# Side-chain changes in a minibinder against a MerR family regulator

The target was a MerR family transcriptional regulator from Actinomycetes, or possibly one domain of it: MTTPRYVLARRPGMQLDDFAKRCALHPDMVRRLVALGLVACQQDARGDLRFEPSALLTVGRIQRLRTGLGLNYAAIGLVLDLLDHIEELESDSRRRRASRWTSTS

The starting design was a minibinder of 70 residues: MSDEGLSVDERFERLIRRARRESPRLADALRRVVRAMSGLPEELREALVELLAGMGDPEPLIRFLASHLN

This is the structural model for those sequences.
Amino acid sequence: MTTPRYVLARRPGMQLDDFAKRCALHPDMVRRLVALGLVACQQDARGDLRFEPSALLTVGRIQRLRTGLGLNYAAIGLVLDLLDHIEELESDSRRRRASRWTSTS
Amino acid sequence: MSDEGLSVDERFERLIRRARRESPRLADALRRVVRAMSGLPEELREALVELLAGMGDPEPLIRFLASHLN
């Protein structure tokens, strides 16, 4: 009997129509956000788009940047790219936490 | 890139001076954002400075970005 790795497997994402309804956006707008690189998705075997729950948080951030700061989607993409770089630095720091404690200042 | 005439760093310095006229805390926040961007691609840095310079009120964006820094 093999170790049950499937316990950590991610569930299938939500379909475009359901995702768009949850975001209060037309499906065409969601497709545009994907095409602009603002929202990540996967394609299933049938070619249908699938969205992870974390994408809901991303759309929420996009909407707040748009309505709260008046940014167009290109500017929002810049902001999201910057945040991704910040998250990459945090991920590297977390992964190297043990070695960082080895008296390197 | 003579079409702009200024380096990205010079453009950020101008923004920091403008922010200081409004609030020393805002200038400090922007300086932190610029420092955090020093390792990022030039296109991204240039796009941000262009965005901030063109905004009528860049303070909420500066505060948002700074809130994601250490």
């Amino acid at each position: 009997m093999t170790t049950p790795r499937y316990v950590l497997a991610r569930r299938p994402g939500m379909q475009l129509d359901d995702f768009a309804k949850r975001c209060a956006l037309h499906p065409d707008m969601v497709r545009r956000l994907v095409a602009l690189g603002l929202v990540a998705c996967q394609q299933d075997a049938r070619g249908d788009l699938r969205f992870e729950p974390s994408a809901l948080l991303t759309v929420g951030r996009i909407q707040r940047l748009r309505t709260g700061l008046g940014l167009n989607y290109a500017a929002i993409g810049l902001v999201l790219d910057l945040l991704d770089h910040i998250e990459e630095l945090e991920s590297d720091s977390r992964r190297r936490r043990a070695s960082r404690w080895t008296s390197t200042s | 890139m003579s079409d702009e005439g200024l380096s990205v760093d010079e453009r950020f310095e101008r923004l920091i001076r403008r922010a200081r006229r409004e609030s020393p805390r805002l200038a400090d926040a922007l300086r932190r954002v610029v420092r955090a961007m020093s390792g990022l691609p030039e296109e991204l840095r240039e796009a941000l400075v262009e965005l901030l310079a063109g905004m009528g009120d860049p303070e909420p964006l500066i505060r948002f970005l700074a809130s994601h820094l250490n």

The site was a largely helical surface on which the target's Leu65, Leu69, Leu71, Ala75, Leu78, Val79, Leu82, Leu83 and Ile86 formed a nonpolar patch, accompanied by polar residues such as Arg61 and His85. The binder met it mainly with helices 3 and 4 and the neighbouring loops. All structures and binding changes described here were predicted computationally, and none was observed in an experiment.

Each design was made by mutating the parent, meaning the best binder up to that point, and was compared with it.

## Helices 2 to 4 and the loop facing target His85

The first design changed methionine 37 to arginine, leucine 44 to phenylalanine, alanine 47 to methionine and leucine 65 to isoleucine. The prediction was that binding went down. In the parent, binder Leu44 lay against target His85 and binder Ala47 against target Leu78, while binder Met37 and Leu65 only grazed target Leu82 and Val79, respectively. The variant could not be placed reliably on the target. A charge near target Leu82 or extra bulk on helix 3 may have interfered, but no single mutation could be blamed.

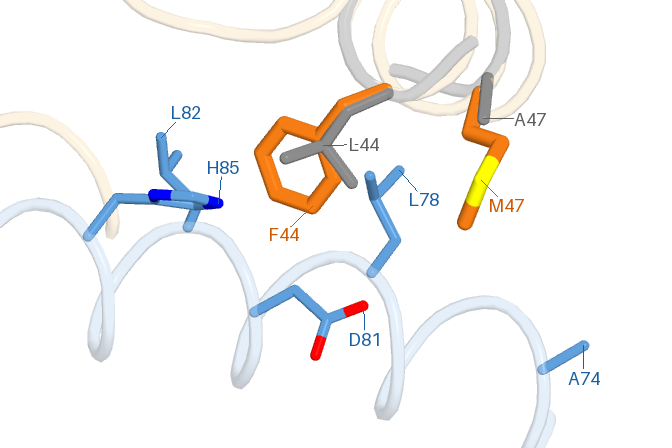
Leucine 44 to phenylalanine and alanine 47 to methionine, overlaid on the parent's pose, with old side chains in gray, new ones in orange and target residues, including Leu78, Leu82 and His85, in blue. Only one of the repeated predictions is pictured each time, with dashes for its possible hydrogen bonds; only those that persist from model to model count as bonds in the text.

The next design changed leucine 40 to isoleucine, proline 41 to isoleucine, leucine 65 to tyrosine and leucine 69 to phenylalanine. Its computed affinity was lower than the parent's. Binder Leu40 and, marginally, Pro41 had touched target His85, and binder Leu69 had rested on target Ile86. No dependable pose emerged. The new rings on helix 4 may have been too bulky, or the loop may have needed the rigidity of proline.

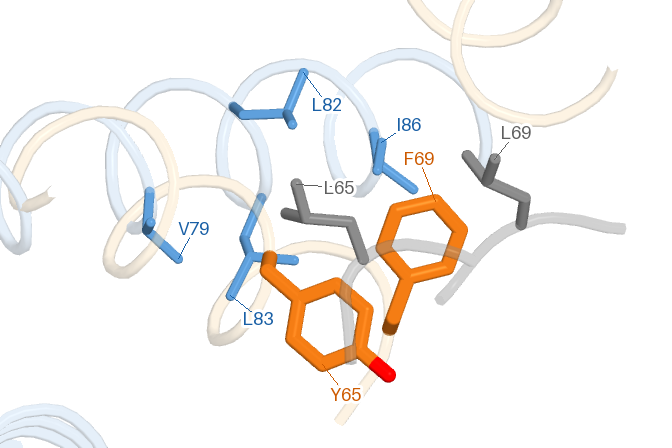
Leucine 65 to tyrosine and leucine 69 to phenylalanine, overlaid on the parent's pose beside target Val79, Leu82, Leu83 and Ile86.

Leucine 44 to tyrosine, alanine 47 to isoleucine, leucine 51 to tyrosine and leucine 69 to asparagine were then combined. The modelled complex bound less tightly than the parent's. The replaced leucines had met target His85, Ala75 and Ile86, respectively, and each gave way to something larger or more polar. That plausibly spoiled the fit, although the new contacts were too uncertain to read. The starting design remained the parent.

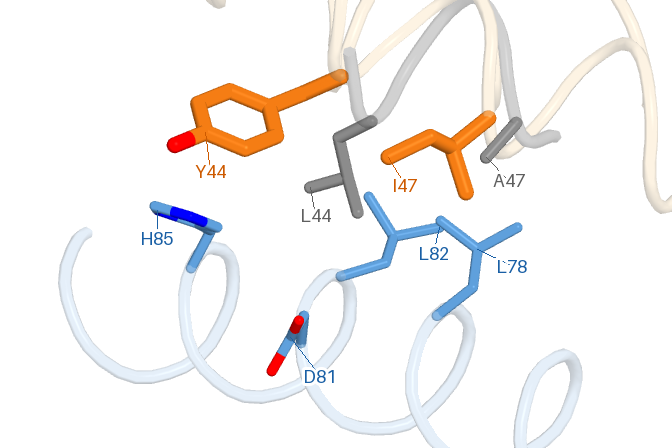
Leucine 44 to tyrosine and alanine 47 to isoleucine, overlaid on the parent's pose beside target Leu78, Asp81, Leu82 and His85.

With leucine 40 to valine alone, the target was predicted to be held more tightly. Valine kept the loop's contact with target His85. In addition, binder Pro41 now settled against that histidine, and binder Ala36 reached target Ile86. The shorter side chain may have let its neighbours approach more closely in this parent. The mutation was carried forward.

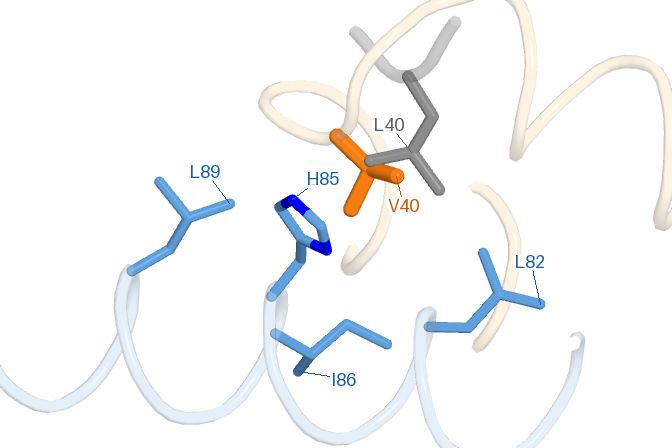
Leucine 40 to valine, with target Leu82, His85, Ile86 and Leu89.

## Helices 3 and 4 along the nonpolar patch

For alanine 47 to isoleucine with leucine 69 to histidine, predicted binding fell sharply. The original residues had contacted target Leu78 and Ile86, respectively, and the variant had no well-defined position. Histidine is more polar than leucine and was probably a poorer partner for target Ile86, though the branched isoleucine could also have crowded target Leu78. Neither mutation was kept.

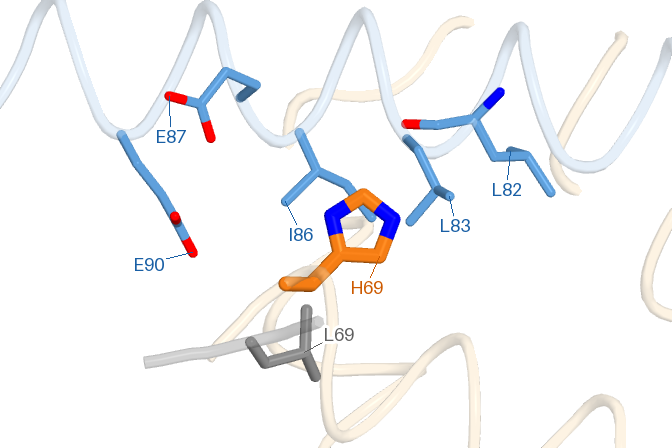
Leucine 69 to histidine, overlaid on the parent's pose near target Leu83, Ile86, Glu87 and Glu90.

Leucine 48 to phenylalanine was paired with proline 60 to aspartate, and the computed affinity rose above the parent's. Both positions kept their partners: binder Phe48 lay on target Leu82, and binder Asp60 on target Leu69. Elsewhere, binder Phe64 lost its contact with target Val79. The larger ring at 48 may have covered target Leu82 more fully, but the contacts did not explain the gain or separate the mutations. Both passed into the new parent.

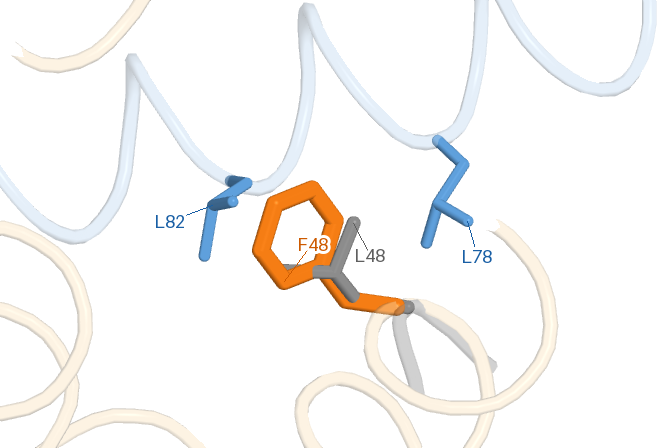
Leucine 48 to phenylalanine, with target Leu78 and Leu82.

The design carrying methionine 55 to glycine and leucine 65 to glutamate was predicted to bind far less tightly than the parent. In that parent, binder Met55 only brushed target Leu71, whereas binder Leu65 sat against target Leu82 and Leu83. The variant gave no trustworthy pose and was set aside. Burying a carboxylate among leucines is costly, which made glutamate a likely cause, although glycine may also have loosened the loop.

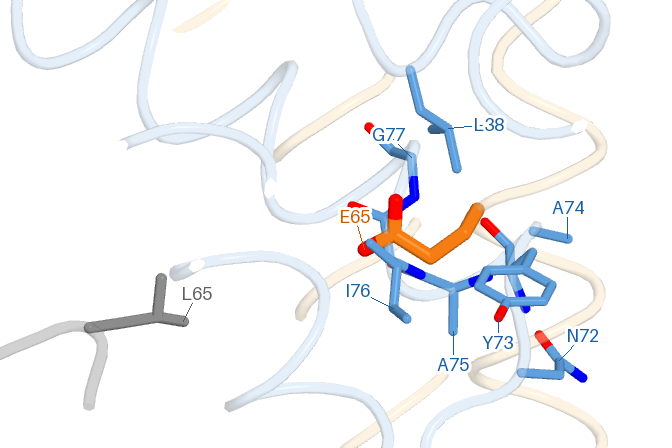
Leucine 65 to glutamate, overlaid on the parent's pose, with target Leu38 and Asn72 through Gly77.

With asparagine 70 to serine, the target was expected to be held about equally tightly. Either side chain at the binder's C terminus made only glancing contact with target Glu90. Exchanging small polar residues at this edge apparently mattered little, and the parent was retained.

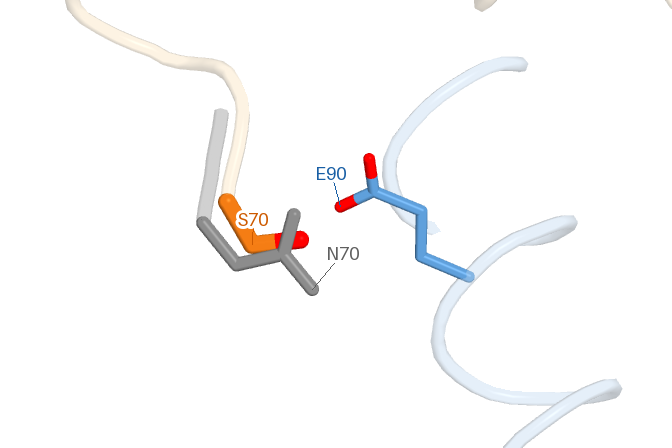
Asparagine 70 to serine, with target Glu90.

For leucine 61 to proline, the prediction was a steep drop in binding. Binder Leu61 had reached from helix 4 to target Leu69 and Val79, and without it no reliable complex was obtained. Proline lacks both leucine's reach and the backbone amide hydrogen used in helical bonding, so it may have removed packing and distorted the helix together. Leucine stayed.

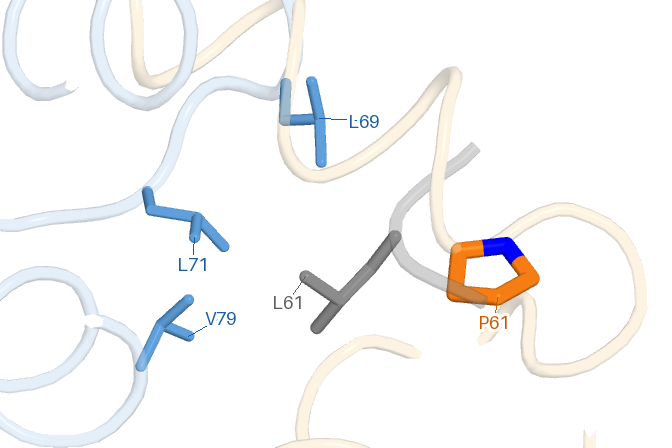
Leucine 61 to proline, overlaid on the parent's pose beside target Leu69, Leu71 and Val79.

## Around target Leu82 and His85

Valine 40 to leucine restored the starting residue, and the computed affinity was about the same as the parent's. Valine had touched target Leu82 and His85, while leucine kept only the histidine. Binder Pro41 lost target His85 and binder Leu44 lost target Leu78 and His85, but binder Phe48 gained target Val79. That gain may have offset the losses, suggesting that valine's earlier advantage depended on the surrounding sequence. The parent kept Val40.

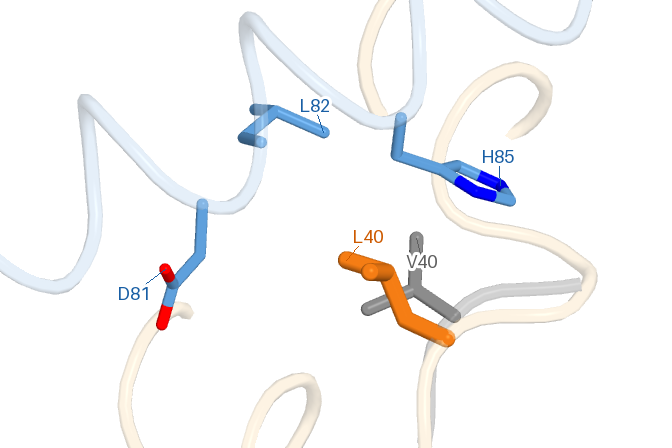
Valine 40 to leucine, with the parent overlaid on the new pose beside target Asp81, Leu82 and His85.

After phenylalanine 48 to histidine, the modelled complex bound far less tightly than the parent's. Binder Phe48 had covered target Leu82, and the variant could not be positioned with confidence. Since both leucine and phenylalanine had been accommodated here, the position seemed to need a hydrophobic side chain, for which a polar ring was no substitute. Phenylalanine was retained.

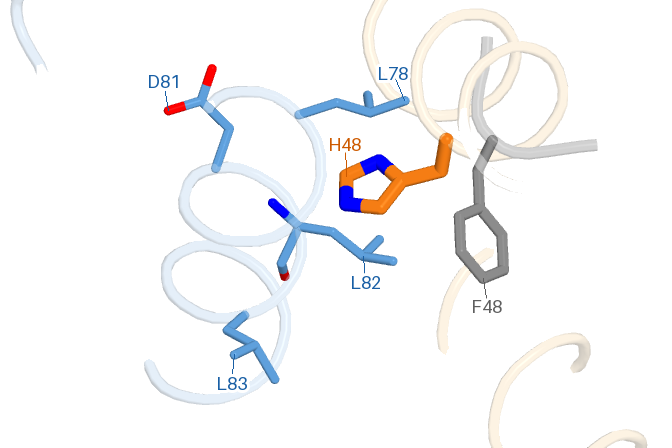
Phenylalanine 48 to histidine, overlaid on the parent's pose beside target Leu78, Asp81, Leu82 and Leu83.

## The charged rim and the adjoining patch

With serine 67 to glutamate and histidine 68 to glutamate, the target was predicted to be held more tightly. Binder His68 had leaned on target Leu83. Glutamate preserved that contact and added salt bridges to target Arg61 and Arg64, although binder Phe64 lost touch with target Leu83. Position 67 had no persistent target contact before or after. Charge pairing at 68 was therefore the likelier explanation, though it was not tested alone. Both glutamates were carried forward.

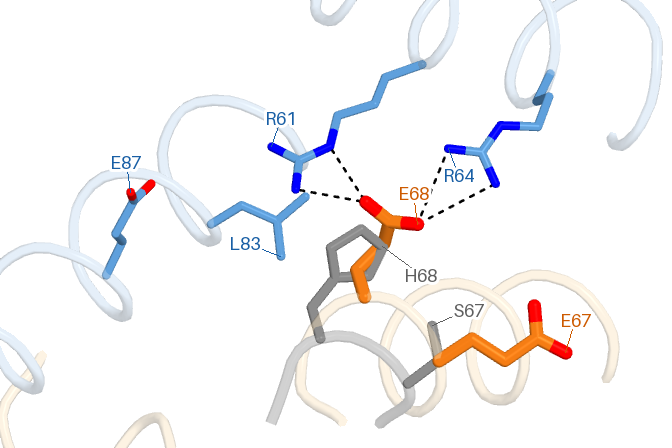
Histidine 68 to glutamate and serine 67 to glutamate, with target Arg61, Arg64, Leu83 and Glu87.

Another design combined glycine 39 to arginine, valine 40 to proline, alanine 47 to aspartate and glutamate 68 to leucine. Predicted binding was far lower, and the design was dropped. No reliable pose was found, but leucine could not have maintained the salt bridges to the target's arginines, and aspartate put a charge where alanine had met target Leu78. The other mutations may have reshaped the loop, in which binder Gly39 had skimmed target Leu89 and binder Val40 had met target Leu82 and His85.

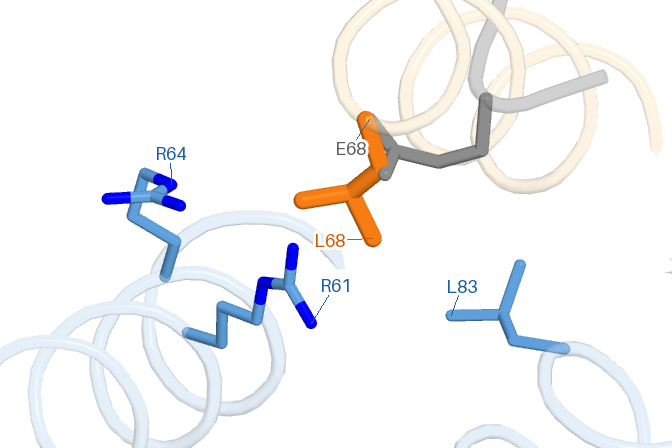
Glutamate 68 to leucine, with target Arg61, Arg64 and Leu83.

Valine 40 to threonine with leucine 65 to tryptophan gave a computed affinity far below the parent's. Threonine resembles valine in shape but introduced a hydroxyl at a position facing target Leu82 and His85. Tryptophan needed much more room than the leucine that had adjoined target Leu83. With the variant's placement uncertain, polarity and crowding both remained possible causes, and the parent stood.

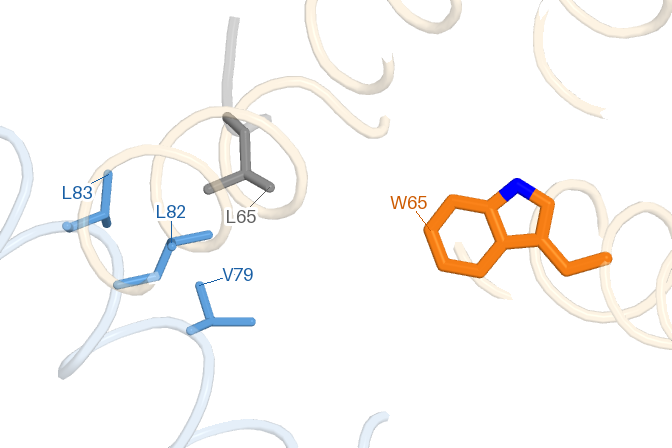
Leucine 65 to tryptophan, overlaid on the parent's pose beside target Val79, Leu82 and Leu83.

The design with leucine 44 to aspartate was modelled as binding less tightly than the parent. Binder Leu44 had spanned target Leu78, Asp81, Leu82 and His85. Aspartate stayed against the histidine and formed a hydrogen bond to it, but lost the other partners. The new bond apparently did not repay the lost packing, and repulsion from target Asp81 may have added to the cost. Leucine was kept.

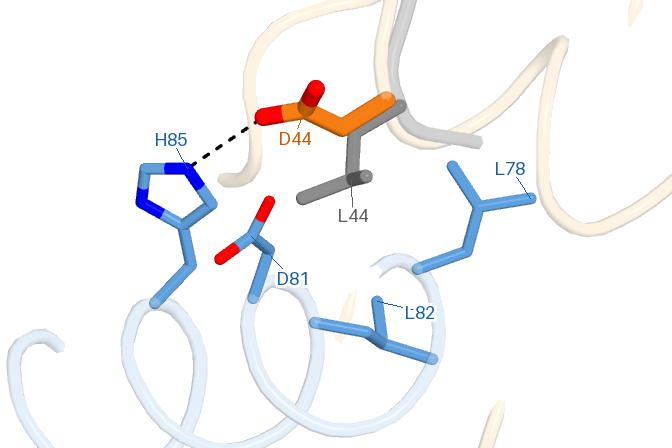
Leucine 44 to aspartate, with target Leu78, Asp81, Leu82 and His85.

Glutamate 22 to glutamine, alanine 36 to lysine, alanine 47 to lysine and aspartate 60 to proline were made together. With these, the target was expected to be held more tightly. Binder Lys36 kept alanine's contact with target Ile86 and added a salt bridge to target Glu90, a pairing suited to lysine's nonpolar stem and charged tip. Binder Lys47 and Pro60 still met target Leu78 and Leu69, respectively, residue 22 made no lasting contact in either form, and binder Leu44 lost target Leu82. The salt bridge was a plausible source of the gain, but no design isolated it. All four mutations entered the parent.

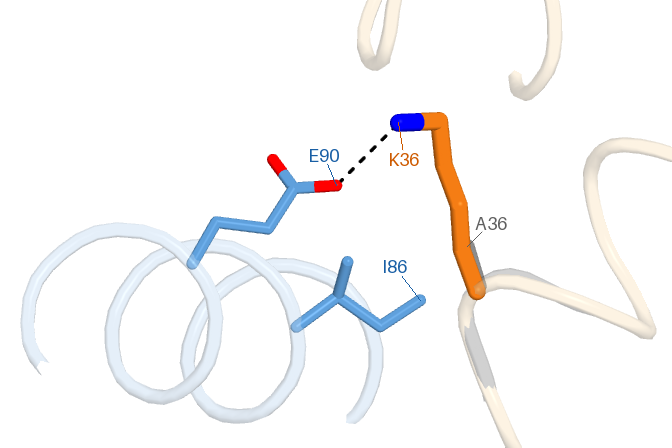
Alanine 36 to lysine, with target Ile86 and Glu90.

For leucine 44 to serine with glutamate 68 to arginine, predicted binding fell steeply. Serine scarcely reached target Leu78, whereas leucine had lain against target Leu78, Asp81 and His85. Binder Arg68 touched target Leu83, but the salt bridges to target Arg61 and Arg64 were gone. Binder Phe64 also left those arginines for target Leu69, which binder Pro60 no longer contacted, and binder Met55 gained target Leu71. Charge repulsion may have displaced helix 4 while serine weakened the packing of helix 3. Neither mutation was adopted.

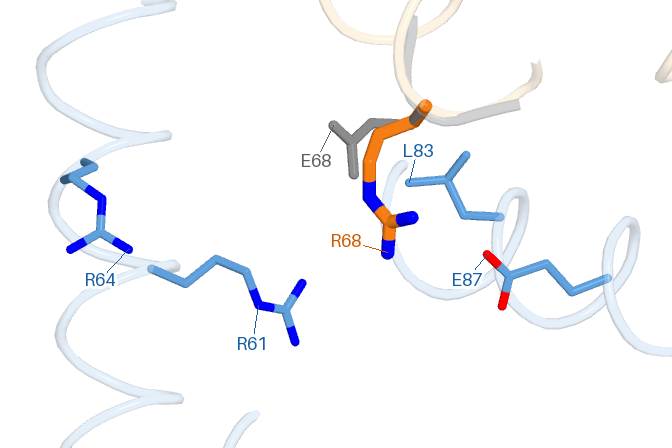
Glutamate 68 to arginine, with target Arg61, Arg64, Leu83 and Glu87.

## The interface as a whole

The best design overall was the one that introduced Gln22, Lys36 and Lys47 and restored Pro60 in the binder: MSDEGLSVDERFERLIRRARRQSPRLADALRRVVRKMSGVPEELREKFVELLAGMGDPEPLIRFLAEELN

It also inherited Val40, Phe48, Glu67 and Glu68. Its interface was modelled with confidence, and it was predicted to bind far better than the starting design.

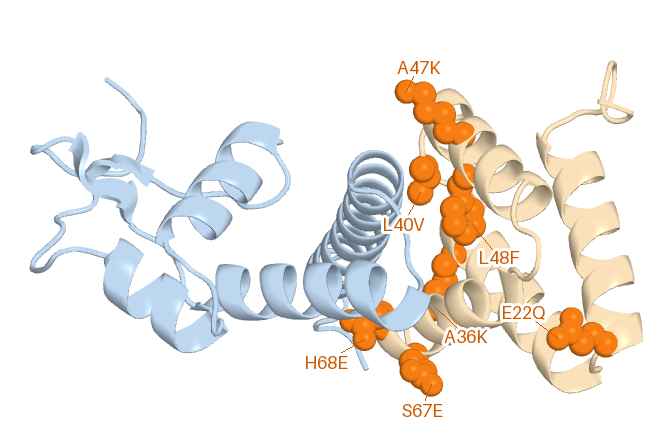
The final complex, with the target in pale blue, the binder in pale orange and side chains that differ from the start as orange spheres.

The predictions favored a hydrophobic binder face over the target's nonpolar patch. On helix 3, binder Leu44 lay across target Leu78, Asp81 and His85, binder Phe48 covered target Leu82, and binder Leu51 met target Ala75 and Leu78. On helix 4, binder Pro60, Leu61, Phe64, Leu65 and Leu69 together covered target Leu65, Leu69, Val79, Leu83 and Ile86. Single mutations gave the clearest support for leucine at binder positions 44 and 61 and a nonpolar side chain at 48. Beside target His85, binder position 40 accepted valine or leucine, depending on context.

At the rim, the favored designs carried long side chains of complementary charge: glutamate at binder position 68 for target Arg61 and Arg64, and lysine at 36 for target Glu90. The predictions disfavored aspartate at binder position 44, histidine at 48 and proline at 61. Less directly, because these came with other mutations, they also argued against a charge or large ring at binder position 65, a polar residue at 69, and removing or reversing the negative charge at 68.